An antibody Fv against Malassezia proteasome assembly chaperone 4

Target, proteasome assembly chaperone 4 from Malassezia: MHSRAFVVRVPHAACPVMGVQVVVMQDTLLVWCGAVPSDIEDEAHDGAYAGALSRDWSVAMHVPSSTTMTTSLYRAAYHDDVSRRMSERLATKLGLRQLYLSLDLPDVLVPRGAAALAPEDARALQALERGLREGLQRASEASS

Starting Fv: VH: QVQLVQSGAEVKKPGSSVKVSCKASGGRISDYGVSWVRQAPGQGLEWMGGIDPFDDTINYAQKFQGRVTITADESSAYMELSSLRSEDTAVYYCATTNYYFEPWVAYYWGQGTLVTVSS VL: DIQMTQSPSTLSASVGDRVTITCRASQNINDYLAWYQQKPGKAPNLLIYKASNLYTGVPSRFSGSGSGTEFTLTISSLQPDDLATYYCQQYNSGVTFGQGTKVEVK

Folding the sequences together gives this model.
Amino acid sequence: MHSRAFVVRVPHAACPVMGVQVVVMQDTLLVWCGAVPSDIEDEAHDGAYAGALSRDWSVAMHVPSSTTMTTSLYRAAYHDDVSRRMSERLATKLGLRQLYLSLDLPDVLVPRGAAALAPEDARALQALERGLREGLQRASEASS
Amino acid sequence: QVQLVQSGAEVKKPGSSVKVSCKASGGRISDYGVSWVRQAPGQGLEWMGGIDPFDDTINYAQKFQGRVTITADESSAYMELSSLRSEDTAVYYCATTNYYFEPWVAYYWGQGTLVTVSS
Amino acid sequence: DIQMTQSPSTLSASVGDRVTITCRASQNINDYLAWYQQKPGKAPNLLIYKASNLYTGVPSRFSGSGSGTEFTLTISSLQPDDLATYYCQQYNSGVTFGQGTKVEVK
Repeated sequence: MHSRAFVVRVPHAACPVMGVQVVVMQDTLLVWCGAVPSDIEDEAHDGAYAGALSRDWSVAMHVPSSTTMTTSLYRAAYHDDVSRRMSERLATKLGLRQLYLSLDLPDVLVPRGAAALAPEDARALQALERGLREGLQRASEASS
Repeated sequence: QVQLVQSGAEVKKPGSSVKVSCKASGGRISDYGVSWVRQAPGQGLEWMGGIDPFDDTINYAQKFQGRVTITADESSAYMELSSLRSEDTAVYYCATTNYYFEPWVAYYWGQGTLVTVSS
Repeated sequence: DIQMTQSPSTLSASVGDRVTITCRASQNINDYLAWYQQKPGKAPNLLIYKASNLYTGVPSRFSGSGSGTEFTLTISSLQPDDLATYYCQQYNSGVTFGQGTKVEVK
């Protein structure tokens, strides 16, 4: 078991640098993702600020011989299923038995109502998820 | 704003292959799902295949299965069409897709690449 | 494969006219339909997604409706800039384009 921190930079005007903290366990990741305060965005982080409160928590669980199951653990008002669906994809891609994912996203990146995000914002959220997948892969491999 | 920049026009002989590239300016192509669409002179749009924005798998239209190969690296997407025929003369477009938007809806398009197949 | 049939193939209209283009799917595609505009020598542009939603920056004179197998694109008051070829696209199962509708000036 070990912990890692990294950042994801998305080239989108409304998306700050996103800080990620991860606890790596056997076949399980505990992940927190939220905005880095603007005064330290340029620095590499092995202790990214995780003080931002999560507004959207989910767990994805893979049961052998079945699809990945997900459930919401906590969601602030009118948040869509961003963490639930993201955790499902990440757990599948990373081959994890369990992924606990806490997201504190900028409001512009949170889908509202039934409508999809604007394409620019949807691209930013997809880029963030790819950055998370890559960073979590590296964090899982670094201390084996 | 993202722009998709495609490789330049090509003239090819029947039986040969062509590989068209597509690069995003202001981002990485790997941050997108990608579709490849062609248009023969005076004809409509024809989907060839693409990279599924959900799981990054490659999907091909049945018509092109076995002749088209779609690949990508971090910066660029590629479409290779083999065993070229005169009927493959067309403008080839790349376009982006995204599962946080509508899967398989193309919202950013490249400028197109003219491929001419002549004997 | 889901076949998409547009009508008419060519449409002549005057500036200011209401223009309606239809698209029929060979099977139910729910509301997974997009509309594109293509001007000569240019790449297509997205107009409408999910049958009725206007894409960012598209003029409000464009609207889409329909579900299931029958869909329409309407231009409430044709402008000179709207002279183009229009394509529908289903994305319910695979991807299929209609054959296109060319809109011309009388």

The site was largely helical, with V82 to K93 on one side, P119 to R133 on the other, and a loop at A116 to A118. It combined many basic side chains with a few glutamates and the nonpolar L117, P119, A122 and L125. Target residues carry no prefix here, while H: and L: mark the binder's heavy and light chains, each numbered sequentially.

Every structure and binding outcome described here was computed, and none was measured. The starting Fv, which could not be placed reliably on the target, stood as the best design so far until a step displaced it.

1. The H:D31E+H:F54E+H:Y107W variant's affinity was estimated to be lower than that of the start. The swaps lengthened an acid in CDR-H1, replaced a CDR-H2 ring with another acid and enlarged a ring in CDR-H3. Neither design had a dependable binding mode to explain the loss, and the swaps were dropped.

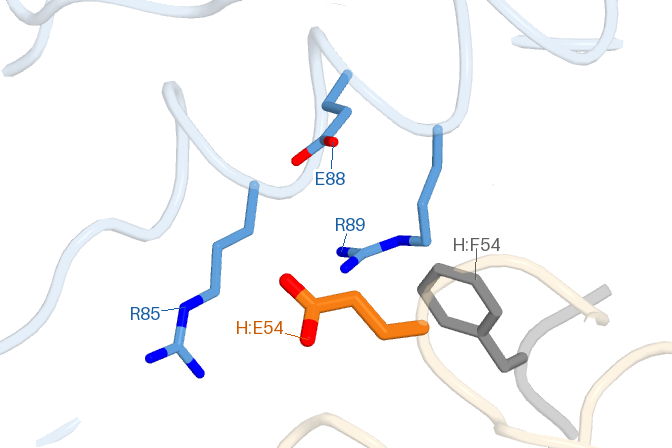
H:F54E near target R85, E88 and R89, with the old side chain gray, the new one orange and target residues blue. Only one of the repeated predictions is pictured each time, with dashes for its possible hydrogen bonds; some don't hold up in repeat predictions, and the text doesn't count them.

2. With H:G27F+H:D31S+H:D55N present, the binder's hold was predicted to loosen. A flexible CDR-H1 glycine became bulky, and CDR-H1 and CDR-H2 each lost an acid. Less negative charge may have suited the basic site poorly, but the placement stayed uncertain. The start was retained.

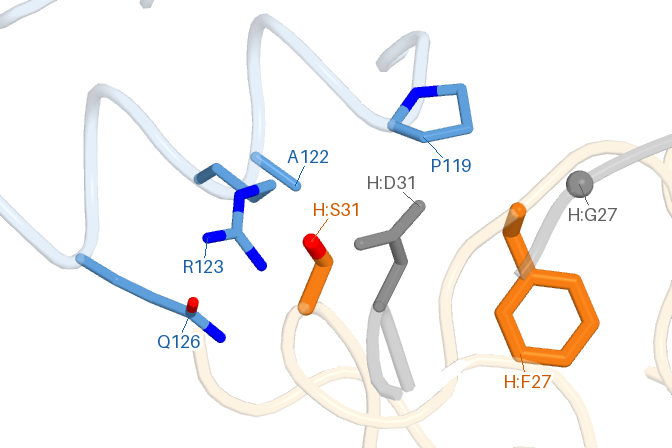
H:D31S and H:G27F with target P119, A122, R123 and Q126, the old binder overlaid on the new pose.

3. H:Y99F+H:Y100F was expected to lower affinity. Both CDR-H3 side chains kept their rings but lost the hydroxyls that let them form hydrogen bonds. No trustworthy complex showed whether either hydroxyl had a partner, and the pair was set aside.

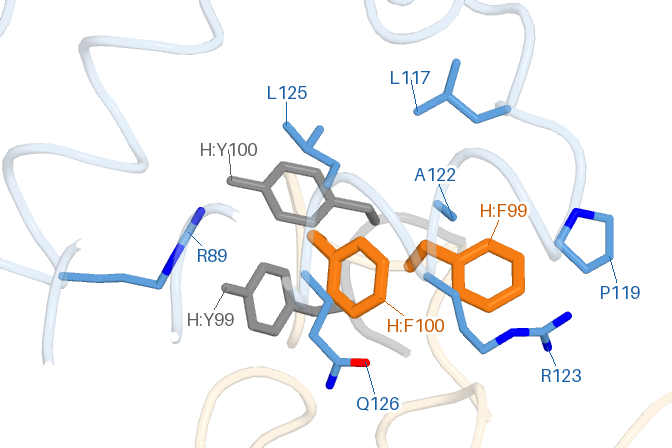
H:Y99F and H:Y100F among target residues including R89, A122, L125 and Q126.

4. For H:S30Q+H:G33Y, predicted affinity was down. Both swaps added bulk to CDR-H1, and losing glycine probably restricted its backbone. The Fv still found no definite position, so the cause remained open, and neither swap was kept.

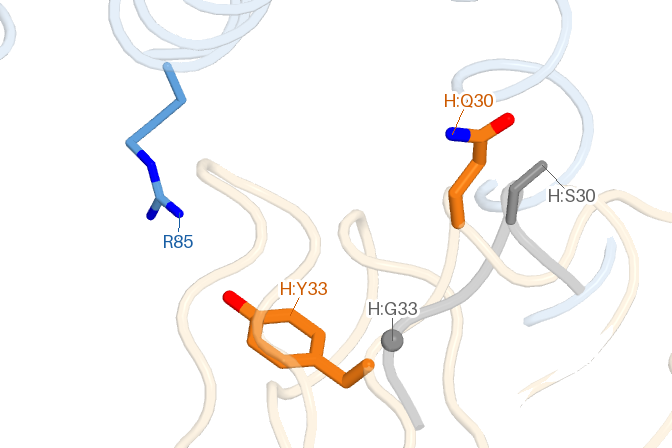
H:S30Q and H:G33Y with target R85, the old binder overlaid on the new pose.

5. The affinity of H:R28K+H:Y100L was estimated to fall below that of the start. One swap preserved a positive charge in CDR-H1, while the other traded a CDR-H3 phenol for a branched hydrocarbon. Contacts were too uncertain to interpret, and both were discarded.

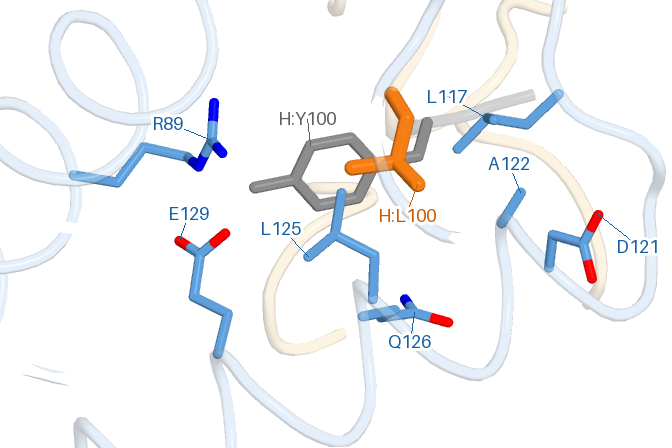
H:Y100L with target residues including R89, A122, L125, Q126 and E129.

6. Given H:F101L+H:Y108R, the modelled hold on the target loosened. CDR-H3 lost aromatic surface and gained a positive charge, plausibly unwelcome at an arginine-rich site. Without a settled complex this was conjecture, and the start remained in place.

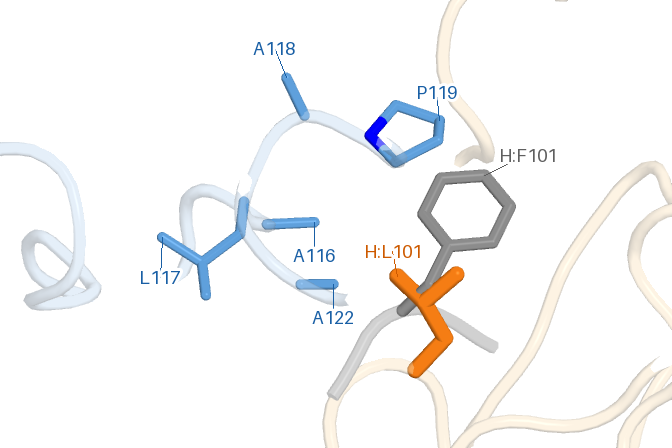
H:F101L beside target A116, L117, A118, P119 and A122.

7. H:F54D was expected to leave affinity about intact. Exchanging this CDR-H2 ring for a short acid left the placement unresolved, so the added negative charge was apparently not enough to anchor the Fv. The swap was not carried forward.

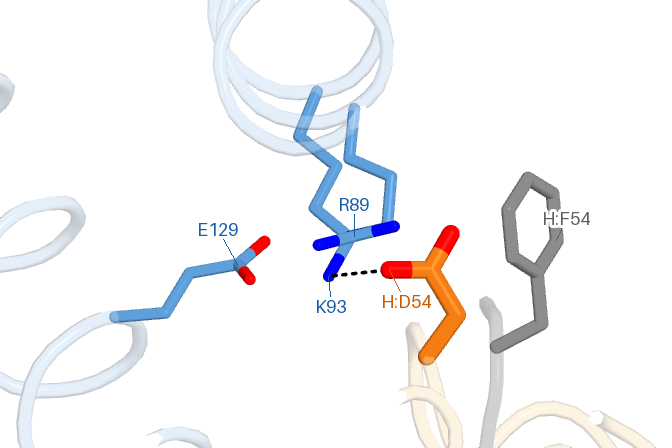
H:F54D with target R89, K93 and E129.

8. For H:F54M+H:Y99V, predicted affinity was up, and a defined complex emerged. H:M54 lay against Q126 and E129, with a backbone hydrogen bond to R133, while H:V99 only grazed Q126. Flexible methionine may have fitted the helix better than phenylalanine, or the smaller valine may have made room for CDR-H3. Their effects could not be separated, and together they became the best design so far.

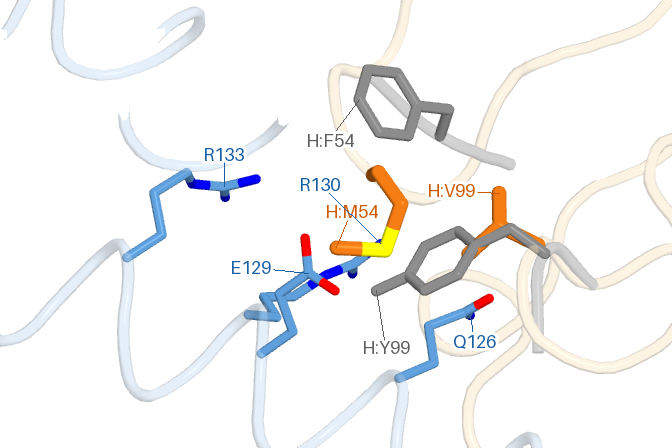
H:F54M and H:Y99V with target Q126, E129, R130 and R133, the old binder overlaid on the new pose.

9. The H:S30D+H:Y32F+L:N92S variant's affinity was estimated to exceed that of the best design so far. H:S30 had made a backbone hydrogen bond to R130, whereas H:D30 rested on that arginine and formed a salt bridge with it, despite the like charge of nearby E134. H:F32 kept the tyrosine's packing against R123 without its hydrogen bond. Position L:92, in CDR-L3, had no lasting contact in either form. Elsewhere, H:D31 gained a salt bridge to R130, and H:P53 lost its backbone hydrogen bond there. Charge pairing around R130 plausibly outweighed the losses, and all three swaps were kept.

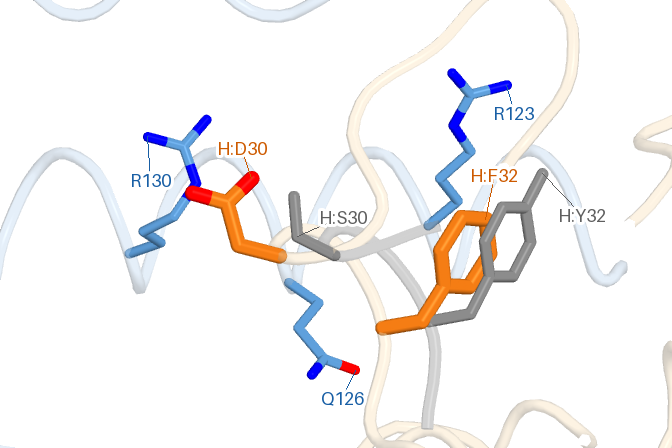
H:S30D and H:Y32F with target R123, Q126 and R130.

10. With H:F32G+H:T97R+H:Y100H in place, the hold was predicted to slacken. H:G32 gave up the ring's contact with R123 and merely brushed Q126. H:T97 had lightly touched Q126, but H:R97 found no stable partner. H:H100 preserved the tyrosine's packing on A122, L125 and Q126 and its hydrogen bond to E129, but lost the bond to R89. New packing of H:D30 against Q126 apparently did not compensate, and the swaps were dropped.

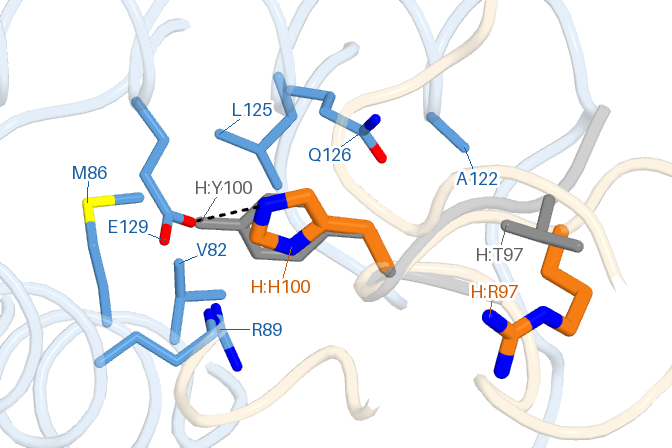
H:T97R and H:Y100H with target residues including R89, A122, L125, Q126 and E129.

11. L:N53K was expected to raise affinity greatly. Neither asparagine nor lysine at this CDR-L2 position made persistent contact with the target, yet the heavy-chain contacts changed. H:D31 moved its salt bridge from R130 to R123, H:D52 paired with K93, and H:P53 recovered its backbone hydrogen bond to R130. H:R28 no longer sat near the like charge of R130, although H:N98 lost a hydrogen bond to Q126. The benefit therefore seemed indirect, by a route the contacts did not reveal. The swap joined the best design so far.

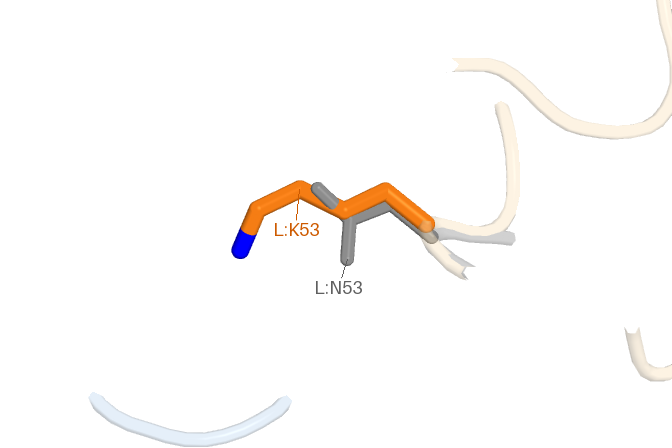
L:N53K, the old binder overlaid on the new pose, with no target residue near enough to draw.

12. For H:V99I+L:Y55Q+L:S92N, predicted affinity was sharply down, and the complex lost its definition. By then H:V99 had come to rest on R89, with a backbone hydrogen bond to Q126, and L:Y55 lay against P119. L:S92, here reverted, had no regular partner. Isoleucine may have crowded CDR-H3, or glutamine may have been a poor substitute for a ring against proline. None of the swaps was retained.

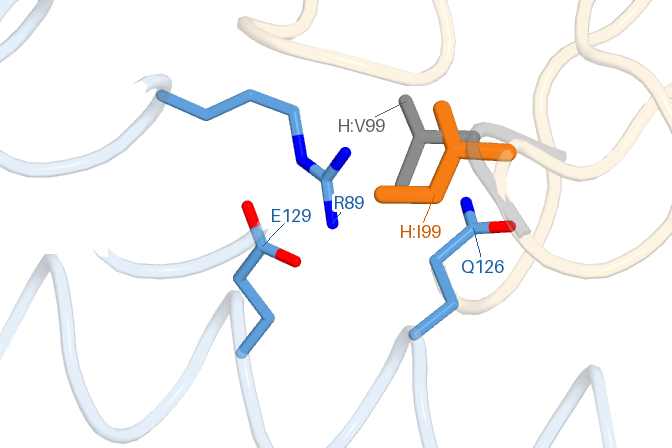
H:V99I with target R89, Q126 and E129.

13. The H:F101W variant's affinity was estimated to be far below that of the best design so far. Phenylalanine had nestled among L117, P119 and A122, whereas tryptophan kept only P119, and the Fv shifted. The salt bridges from H:D31 to R123 and from H:D52 to K93 broke, and H:P53 left Q126. H:V2 met R123, while H:R28 paired with E134 but also approached R130. The indole was probably too large for this nonpolar patch, and phenylalanine stayed.

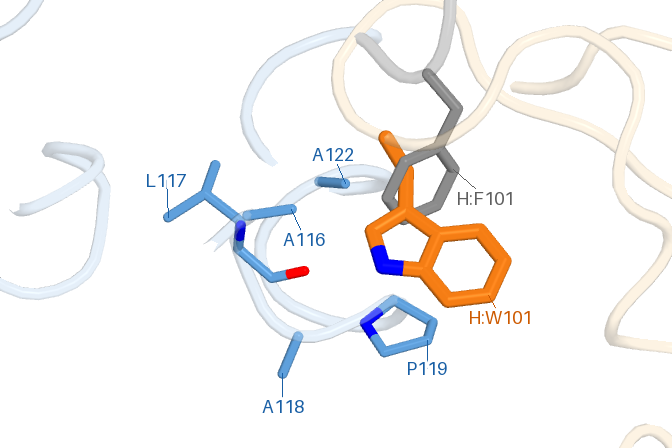
H:F101W beside target A116, L117, A118, P119 and A122.

14. Once H:F32W+H:Y107N+H:Y108L was present, the computed hold weakened greatly. H:W32 retained R123 and also reached Q126, but the light touches of H:Y107 on R123 and H:Y108 on P119 vanished. The Fv moved, bringing H:R28 and H:D31 against R130, the former with a like charge. The same salt bridges and H:P53 packing were lost as in step 13. Added bulk in CDR-H1 or weaker support for CDR-H3 could have caused the shift, and the swaps were discarded.

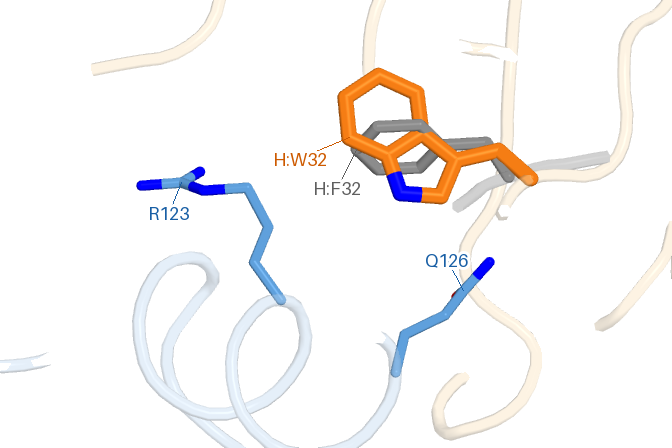
H:F32W with target R123 and Q126, the old binder overlaid on the new pose.

15. H:D52G+H:Y100N was expected to lower affinity severely, and no reliable placement survived. Glycine removed the carboxylate that had paired with K93. Asparagine replaced a tyrosine that had spanned A122, L125, Q126 and E129 and hydrogen-bonded to E129. Either loss might have unseated the Fv, and neither swap was kept.

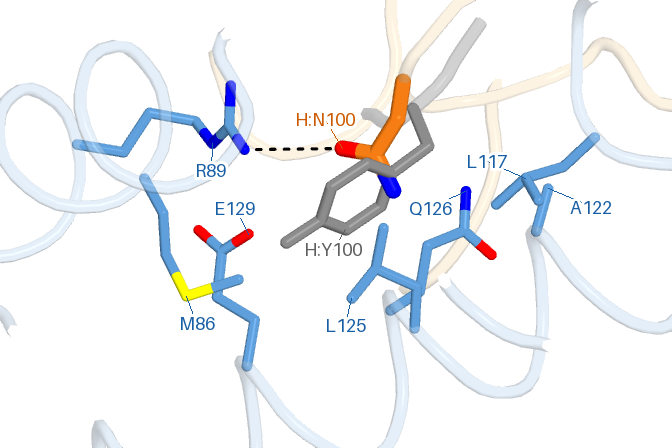
H:Y100N with target residues including R89, A122, L125, Q126 and E129.

The best design overall came from step 11 and carried H:S30D+H:Y32F+H:F54M+H:Y99V+L:N53K+L:N92S. It was predicted to bind far better than the start, although its interface was modelled with only moderate confidence.

Final Fv: VH: QVQLVQSGAEVKKPGSSVKVSCKASGGRIDDFGVSWVRQAPGQGLEWMGGIDPMDDTINYAQKFQGRVTITADESSAYMELSSLRSEDTAVYYCATTNVYFEPWVAYYWGQGTLVTVSS VL: DIQMTQSPSTLSASVGDRVTITCRASQNINDYLAWYQQKPGKAPNLLIYKASKLYTGVPSRFSGSGSGTEFTLTISSLQPDDLATYYCQQYSSGVTFGQGTKVEVK

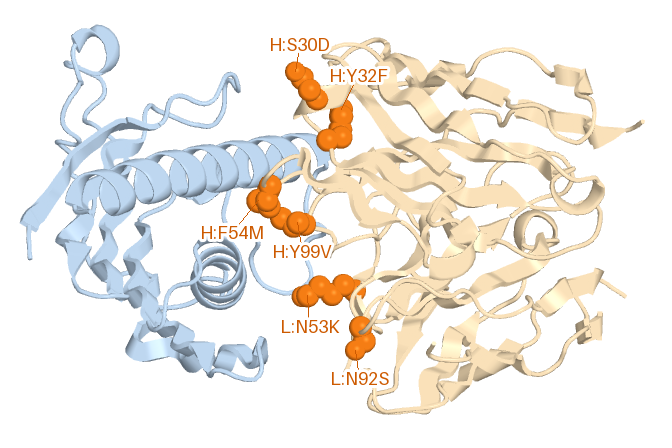
The final complex, with the target pale blue, the binder pale orange and side chains that differ from the start as orange spheres.

The predictions favored acids facing the target's basic residues: H:D31 at R123, H:D52 and H:D55 at K93, H:D56 at R130, and H:E102 at R85. They also favored medium-sized rings, with H:Y100 along the helix from A122 to E129, H:F101 among L117, P119 and A122, H:F32 on R123, and L:Y55 on P119. Flexible H:M54 and compact H:V99 were supported only as a pair, and acidic H:D30 only within a group, whereas L:K53 helped as a single swap from outside the interface.

The clearest thing to avoid in these models was tryptophan at H:101. Combined swaps also argued, less directly, against glycine or tryptophan at H:32 and against replacing H:Y100, H:D52 or L:Y55. Overall, the predictions favored matched charges around rings sized to fit the target's surface.